Side-chain substitutions in a nanobody against a Campylobacterales peptidase

The target was a peptidase from Campylobacterales, or possibly one domain of it: MNENIITLEYVDVFDNDKQKNISFSKDLVNHNCIKSLFALLVDGESMQPLIKDKSVVIADLSKKQLEDDSIYIIYFENKMWIKKAKFSNDEFNFISINDNFKHLVYKQKDVHVVAKVVLTFTKL

The starting nanobody, numbered sequentially along its chain, was: QLQLVESGGGLVQAGGSMRLSCAASGSISYALIGWHRQAPGKQRELVAAILGGATGVDDSVKGRFTISRDNTKNTVYLQMNSLKVEDTAVYYCARGDSMVSGRLYWGQGTQVTVSS

A model of the two together, with the target as the first chain:
């Protein structure tokens, strides 16, 4: 195993559910434990332009402590979503960064935080 | 349709151990599987999750709970050690697709009661 390379598996639902790999330098993540990292393919437009549809995101299952302006995978209404956490009025809310979806605001009490998004990989 | 069945709950004394099982009707190899719990009067909270080789647990149970899976049985386990009265809750298994916007599937839940 290359000691400086992390390789994660994900499923490409746009390519007949084939298992695919993404590899990147350990230097891109500053973690005490890399066993909590996973990769997912993005399906949706609510995080554009920051995270484009069909990007691969890397997220950390161990990082659920909320931070203002950080991006999280959450469960809401039987779906997983990528949202930005915003702190205001002594509470966290979750918002989209795409202007077309800014009206969709979710309170912390209504969602389940899954993981913090730490990297994204996007084809241009 | 994917189904999830939780088992293994019951009554246990504080300091004791218990293992919960979540059996899935389909493959879990690349699914995000989470254990959630809901204590009386509280919101449901994610306690532990597993996807591929990655695992994570909530800080409140770190060092006491371990999540694992057996892909040949399509089953995810939650090993709970050093149980405390505040761990009393209904524990739910949830599965998401590997896609971010994927559908969640919930089990029916299993009660864990920790007595002092």
């Amino acid at each position: 195993m290359n000691e400086n390379i992390i390789t994660l598996e994900y499923v490409d639902v746009f390519d007949n559910d084939k298992q695919k790999n993404i590899s990147f330098s350990k230097d891109l993540v500053n973690h005490n434990c890399i066993k909590s990292l996973f990769a997912l393919l993005v399906d949706g437009e609510s995080m554009q332009p920051l995270i484009k549809d069909k990007s691969v995101v890397i997220a950390d299952l161990s990082k659920k402590q909320l931070e203002d302006d950080s991006i999280y995978i959450i469960y809401f209404e039987n779906k997983m979503w990528i949202k930005k956490a915003k702190f205001s009025n002594d509470e966290f809310n979750f918002i989209s960064i795409n202007d077309n979806f800014k009206h969709l605001v979710y309170k912390q009490k209504d969602v389940h935080v899954v993981a913090k998004v730490v990297l994204t990989f996007t084809k241009l | 349709q994917l189904q999830l069945v939780e088992s293994g709950g019951g009554l246990v004394q504080a300091g004791g151990s218990m293992r919960l099982s979540c059996a899935a009707s389909g493959s879990i190899s690349y699914a995000l599987i989470g254990w959630h719990r809901q204590a009386p009067g509280k919101q449901r909270e994610l306690v532990a999750a597993i996807l591929g080789g990655a695992t994570g647990v909530d800080d409140s149970v770190k060092g006491r709970f371990t999540i694992s899976r057996d892909n040949t049985k399509n089953t995810v386990y939650l090993q709970m050690n050093s149980l405390k009265v505040e761990d009393t809750a209904v524990y739910y298994c949830a599965r998401g697709d590997s896609m971010v916007s994927g559908r969640l599937y919930w089990g029916q839940g299993t009660q864990v009661t920790v007595s002092s």

All structures and outcomes here were computed, with predictions rather than assays deciding each ranking.

We begin with L32Y in the binder's CDR1, where leucine rested against the target's Tyr75, Met80 and Val114. The variant ranked worse than the starting design. It could not be placed reliably, but tyrosine was plausibly too large for this mostly hydrophobic patch.

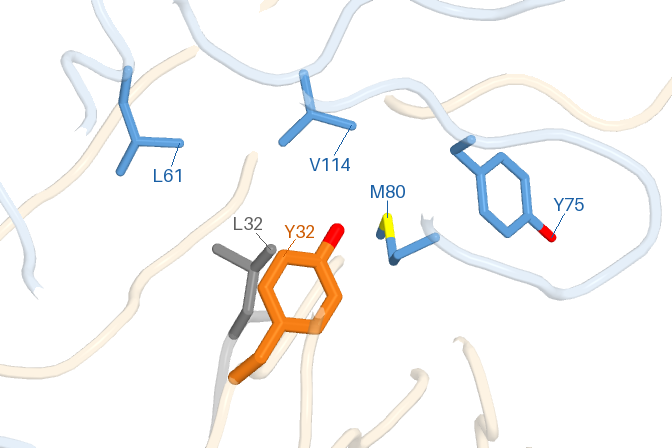
L32Y with the old side chain in gray, the new one in orange, and target Leu61, Tyr75, Met80 and Val114 in blue. The close-ups each come from a single predicted structure, whose polar contacts are dashed; a bond that most other predictions lack is treated as absent in the text.

Round two combined T55S+G102H. Thr55 in CDR2 and Gly102 in CDR3 made backbone-to-backbone hydrogen bonds with target Lys35 and Met80, respectively. Computed binding went down. There was no dependable model of the complex, and either substitution could have been responsible.

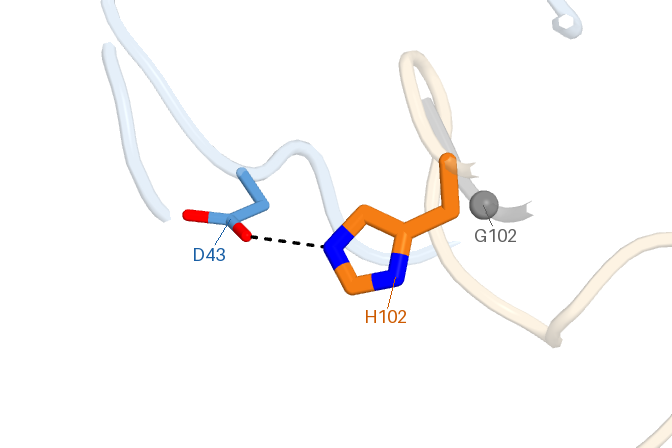
G102H beside target Asp43.

Next came S101N, at a CDR3 serine that only grazed target Asp43, Lys79 and Met80. This scored above the start and became the best design so far. Asn101 hydrogen-bonded to the backbone of target Asp43, while its own backbone paired with that of Met80. The longer amide side chain probably reached a partner that serine could not.

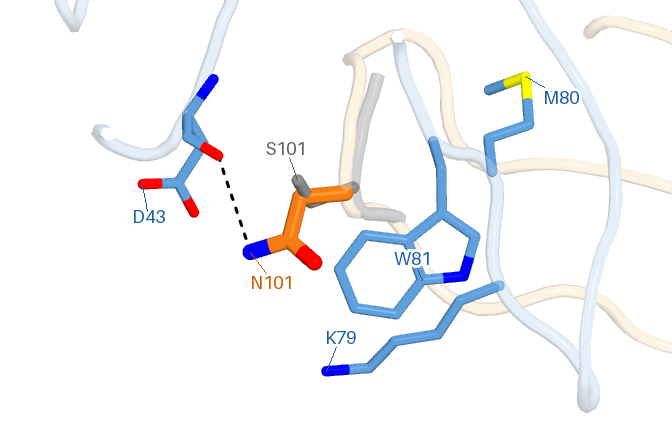
S101N among target Asp43, Lys79, Met80 and Trp81.

With Asn101 carried forward, round four tried A54H in CDR2, where alanine sat against target Ser36 and Leu37. It was predicted to be deleterious. No trustworthy placement emerged, though a spot that suited a methyl group may have lacked room for a ring.

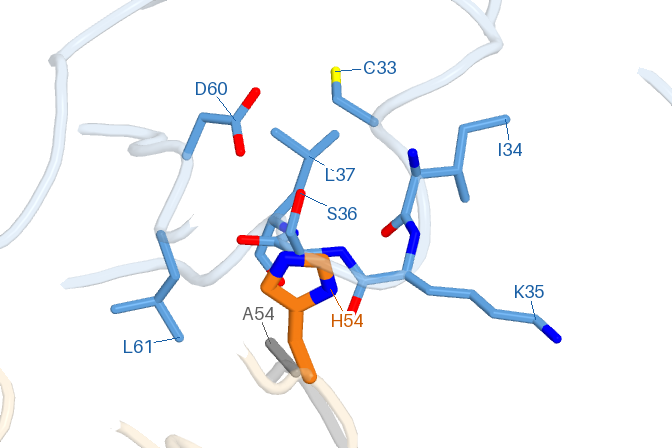
A54H laid onto the earlier design's pose, near target Lys35, Ser36, Leu37 and Leu61.

Round five paired A49G+G96E. Ala49 in CDR2 touched target Leu61, and Gly96 in CDR3 lay at the fringe of target Tyr75 and Met80. The pair ranked far worse than the best design so far. Its contacts were uncertain; losing a methyl group, bringing a charge near hydrophobic residues, or both might have been the cause.

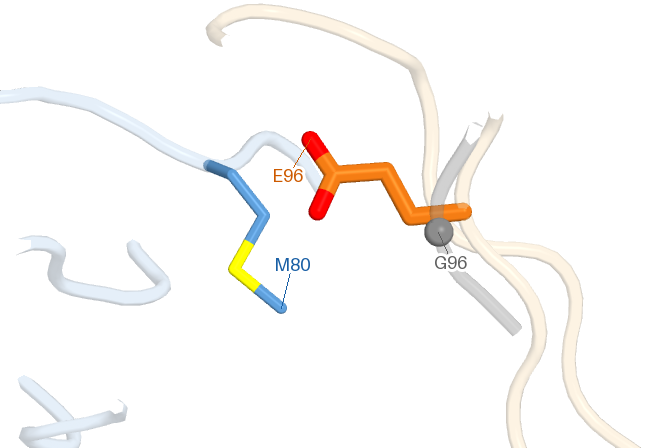
G96E next to target Met80.

In round six, S98R replaced a CDR3 serine lying against target Val11. The substitution was predicted to be neutral and was not kept. Arg98 contacted target Val11 and Val13 and formed a salt bridge with Asp17, while binder Met99 gained contact with target Phe14. Added contacts alone were evidently no guarantee of a better rank.

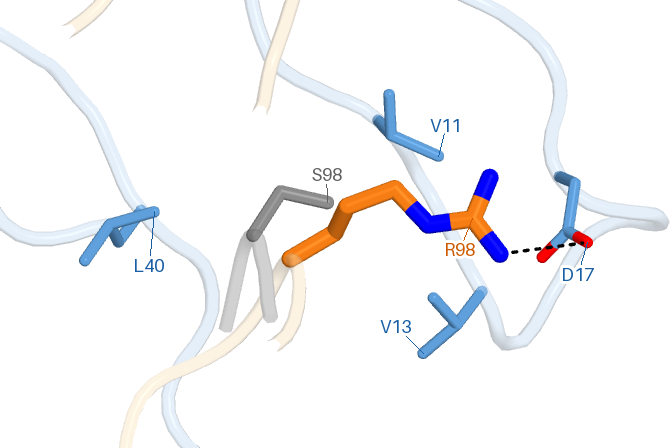
S98R with target Val11, Val13, Asp17 and Leu40.

Round seven made T55Y, at the threonine whose backbone bonded to target Lys35. It scored below the best design so far. Tyr55 kept that bond and also leaned on Lys35. Elsewhere, binder Leu46 engaged target His112, and binder Asp58 formed a salt bridge with target Lys64. These gains did not explain the decline.

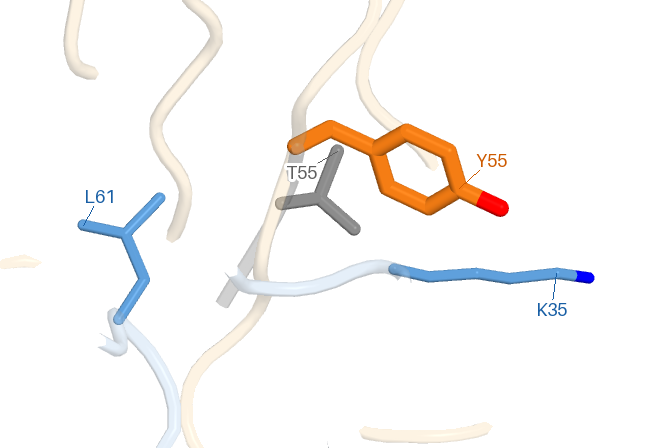
T55Y near target Lys35 and Leu61.

Then came G96M, at the glycine that skimmed target Tyr75 and Met80. This was predicted to destabilize the complex. Met96 settled against target Met80, but its neighbors rearranged: Ser98 lost target Val11, and Met99 traded target Val13 and Asp43 for Leu40 and Ile82. A side chain here seemed to disturb the seating of CDR3.

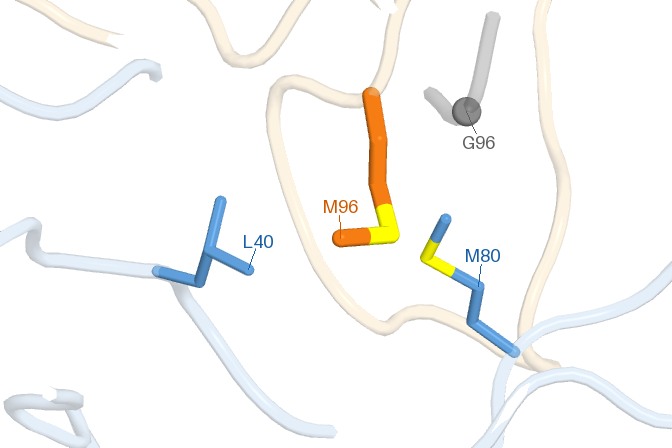
G96M with target Leu40 and Met80.

Round nine, G96Y+G102V, changed both the glycine near target Tyr75 and Met80 and the one bonded to the Met80 backbone. Computed binding went down sharply. The binder had no reliable placement. Crowding or restricted backbone geometry was plausible, but the two substitutions could not be separated.

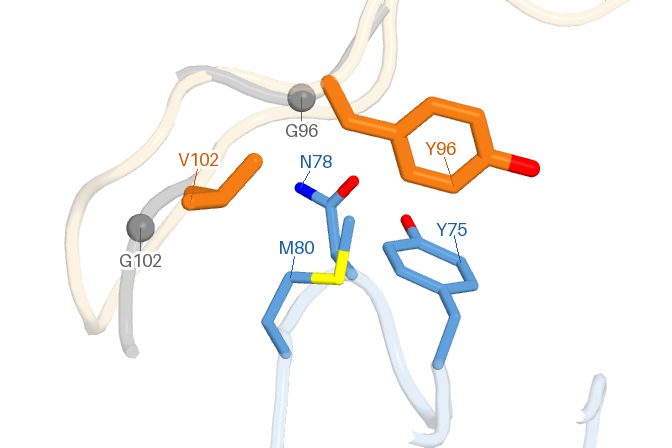
G96Y+G102V beside target Tyr75, Asn78 and Met80.

Round ten tested A49F, at the alanine touching target Leu61. The variant ranked worse. The binder shifted, leaving Phe49 only brushing target Leu61, Lys64 and His112. Binder His36 and Leu46 made new contacts with target Tyr75, but Tyr30 lost target Val11 and Gln19, and Ser98 also lost Val11. The ring probably could not fit without displacing the nanobody.

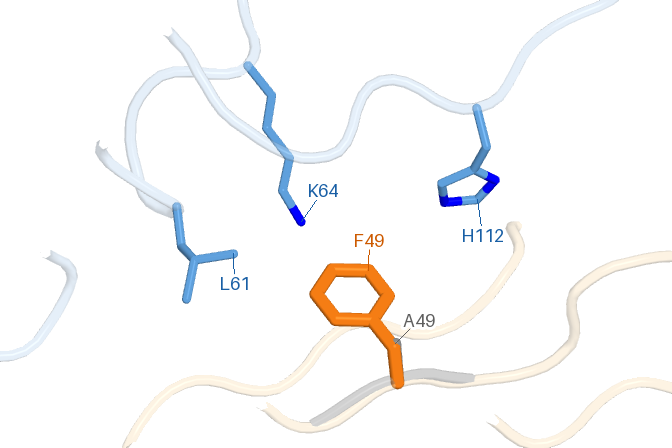
A49F with the old binder laid onto the new pose, near target Leu61, Lys64 and His112.

Round eleven brought Y30G+M99Y. Tyr30 in CDR1 hydrogen-bonded to target Glu9 and also lay against Val11 and Gln19; Met99 in CDR3 touched target Val13, Leu41 and Asp43. Computed binding went up, and both substitutions joined Asn101 in the best design so far. Gly30 retained just a glancing contact with Val11, while Tyr99 kept methionine's partners. An aromatic ring may have covered that surface better, although neither substitution was tested alone.

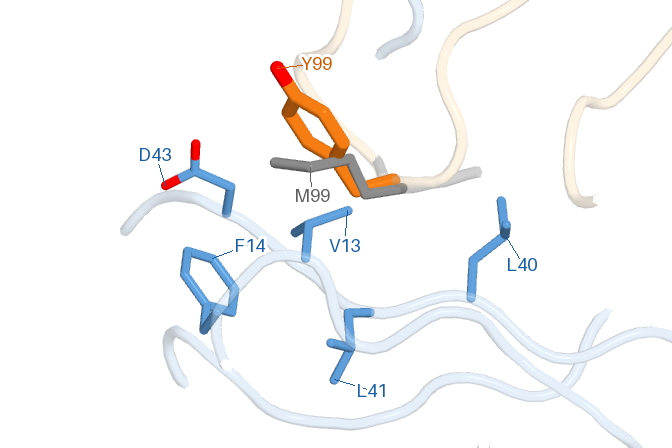
M99Y among target Val13, Phe14, Leu40, Leu41 and Asp43.

In round twelve, G102I alone altered the glycine paired with the backbone of target Met80. It was predicted to be strongly deleterious. As with the earlier variants carrying histidine or valine here, the complex could not be modelled with confidence. The backbone pairing likely depended on glycine's small size or conformational freedom.

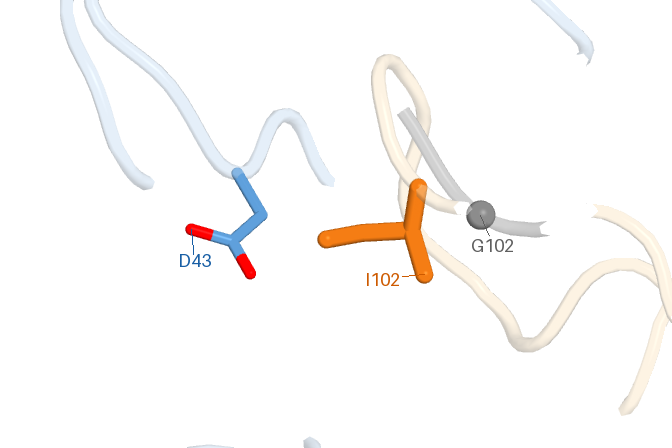
G102I beside target Asp43.

Round thirteen returned to S98R, with the serine still against target Val11. The variant scored far above the best design so far and took its place. Arg98 lay along target Val11 and Val13, without the salt bridge seen earlier. Binder Leu32, Tyr99 and Val100 gained contacts with target Tyr75, Phe14 and Ile73, respectively, while Asn101 lost some packing against Asp43. Arginine's long aliphatic stem can cover valines, but it had also reached them in round six. The benefit therefore appeared to depend on Gly30, Tyr99 or both.

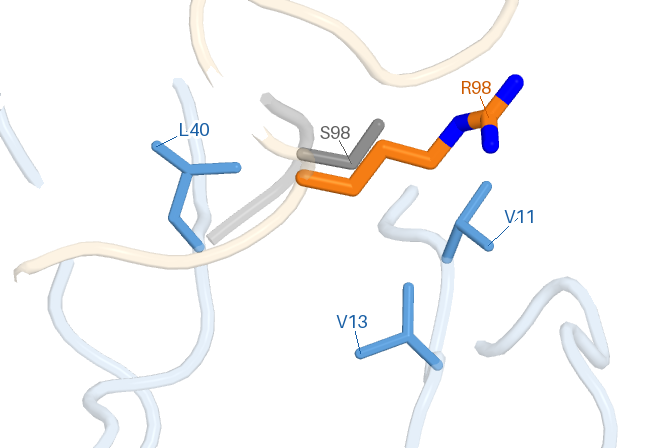
S98R with target Val11, Val13 and Leu40.

Round fourteen applied G53D+V57Y in CDR2, where Gly53 scarcely reached target Lys35 and Val57 scarcely reached target Lys64. Computed binding was essentially unchanged, and the pair was left behind. Both contacts stayed marginal, suggesting peripheral positions, although binder Leu32 lost its contact with target Tyr75.

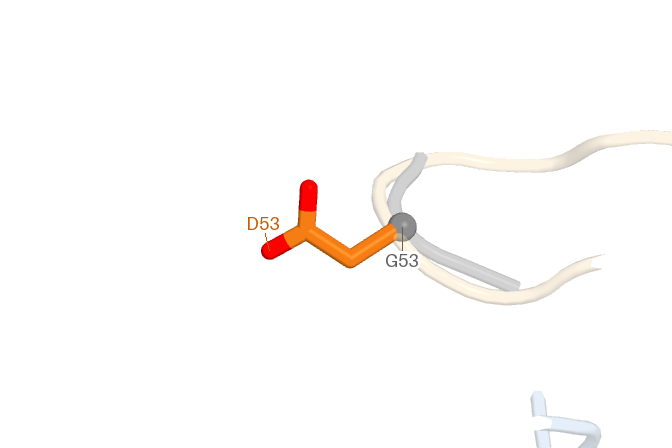
G53D, with no target residue near enough to draw.

Round fifteen took V57Y by itself, at the valine on the edge of target Lys64. It ranked about level and was not retained. Tyr57 made no consistent contact with the target, so its ring presumably had little to contribute.

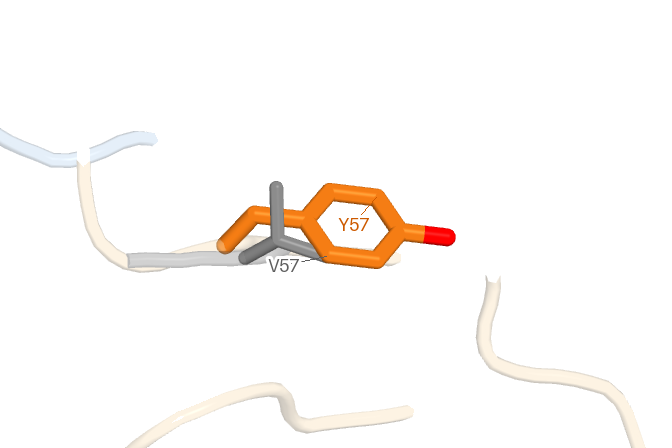
V57Y, with no target residue within drawing range.

Round sixteen made L32W, at the leucine then resting on target Tyr75. This was predicted to destabilize the complex greatly. Trp32 touched target Tyr75, Met80 and Val114, and binder His36 and Trp106 gained contacts with Tyr75. However, binder Thr55 lost its backbone bond to target Lys35, Leu46 lost target Lys64, and Asn101 lost target Trp81. The large ring may have wedged other parts of the interface apart, consistent with the tyrosine result.

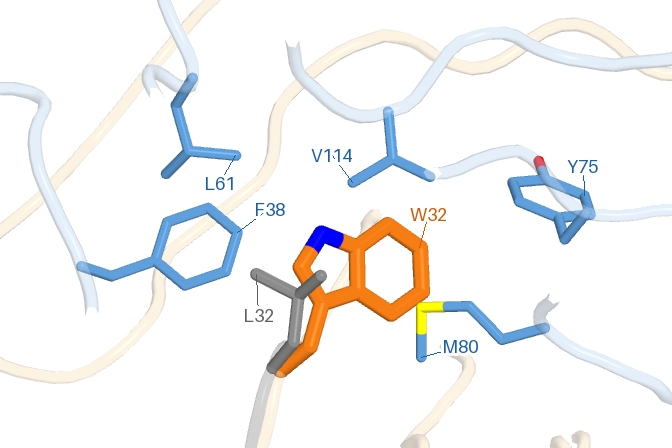
L32W among target Phe38, Leu61, Tyr75, Met80 and Val114.

Round seventeen tried G53Y, at the glycine just within reach of target Lys35. It was predicted to be neutral, so glycine stayed. Tyr53 had the same faint contact, probably because this position lay at the rim of the interface.

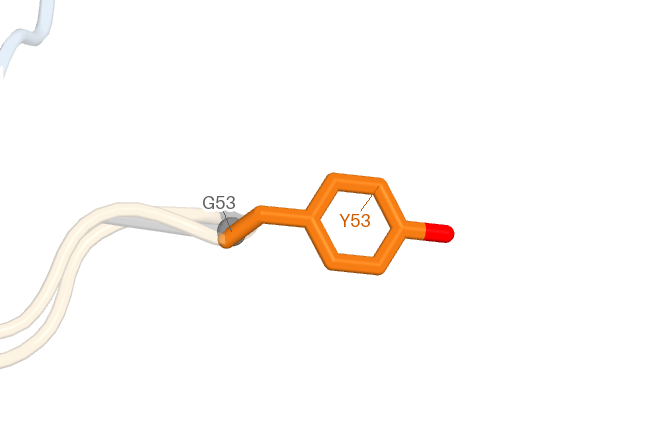
G53Y, with no target residue close enough to show.

The best design overall came from round thirteen, carried Y30G+S98R+M99Y+S101N, and ranked far better than the start: QLQLVESGGGLVQAGGSMRLSCAASGSISGALIGWHRQAPGKQRELVAAILGGATGVDDSVKGRFTISRDNTKNTVYLQMNSLKVEDTAVYYCARGDRYVNGRLYWGQGTQVTVSS

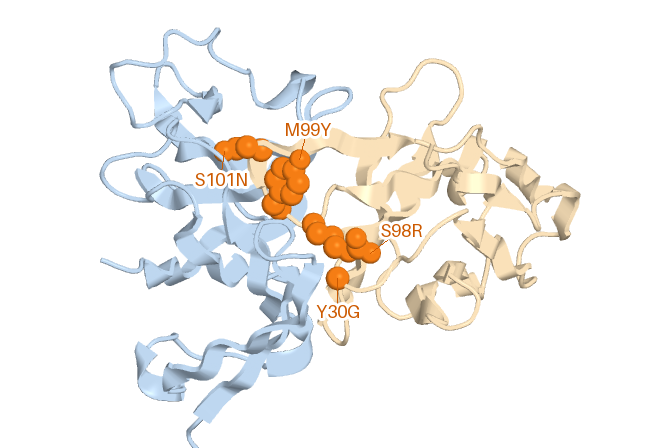
The final complex, with the target in pale blue, the binder in pale orange, and side chains differing from the start as orange spheres.

So what did this target want? The predictions favored a CDR3 combining hydrophobic cover with backbone hydrogen bonds. Val100 sat among target Leu40, Val42, Ile73, Trp81 and Ile82, and paired with the backbones of Leu41 and Asp43. Asn101 supplied a small polar side chain for the target's backbone and, like Gly102, paired with Met80. Leu104 covered target Tyr75 and bonded to Asn78. A long arginine at 98 over target Val11 and Val13 was favored in the company of aromatic Tyr99 and Gly30.

Around that core, the binder's Leu32 and His36 met target Tyr75, Leu51 met Phe38 and Leu40, and Thr55 held the Lys35 backbone. Framework Arg44, Leu46 and Trp106 reached target His112, Val114 and Glu77, respectively.

The predictions favored keeping glycine at binder positions 96 and 102, alanine at 49 and 54, leucine at 32 and threonine at 55. Extra bulk at those positions was the thing to avoid, even when it added contacts, whereas the substitutions tried at 53 and 57 made little difference to computed binding.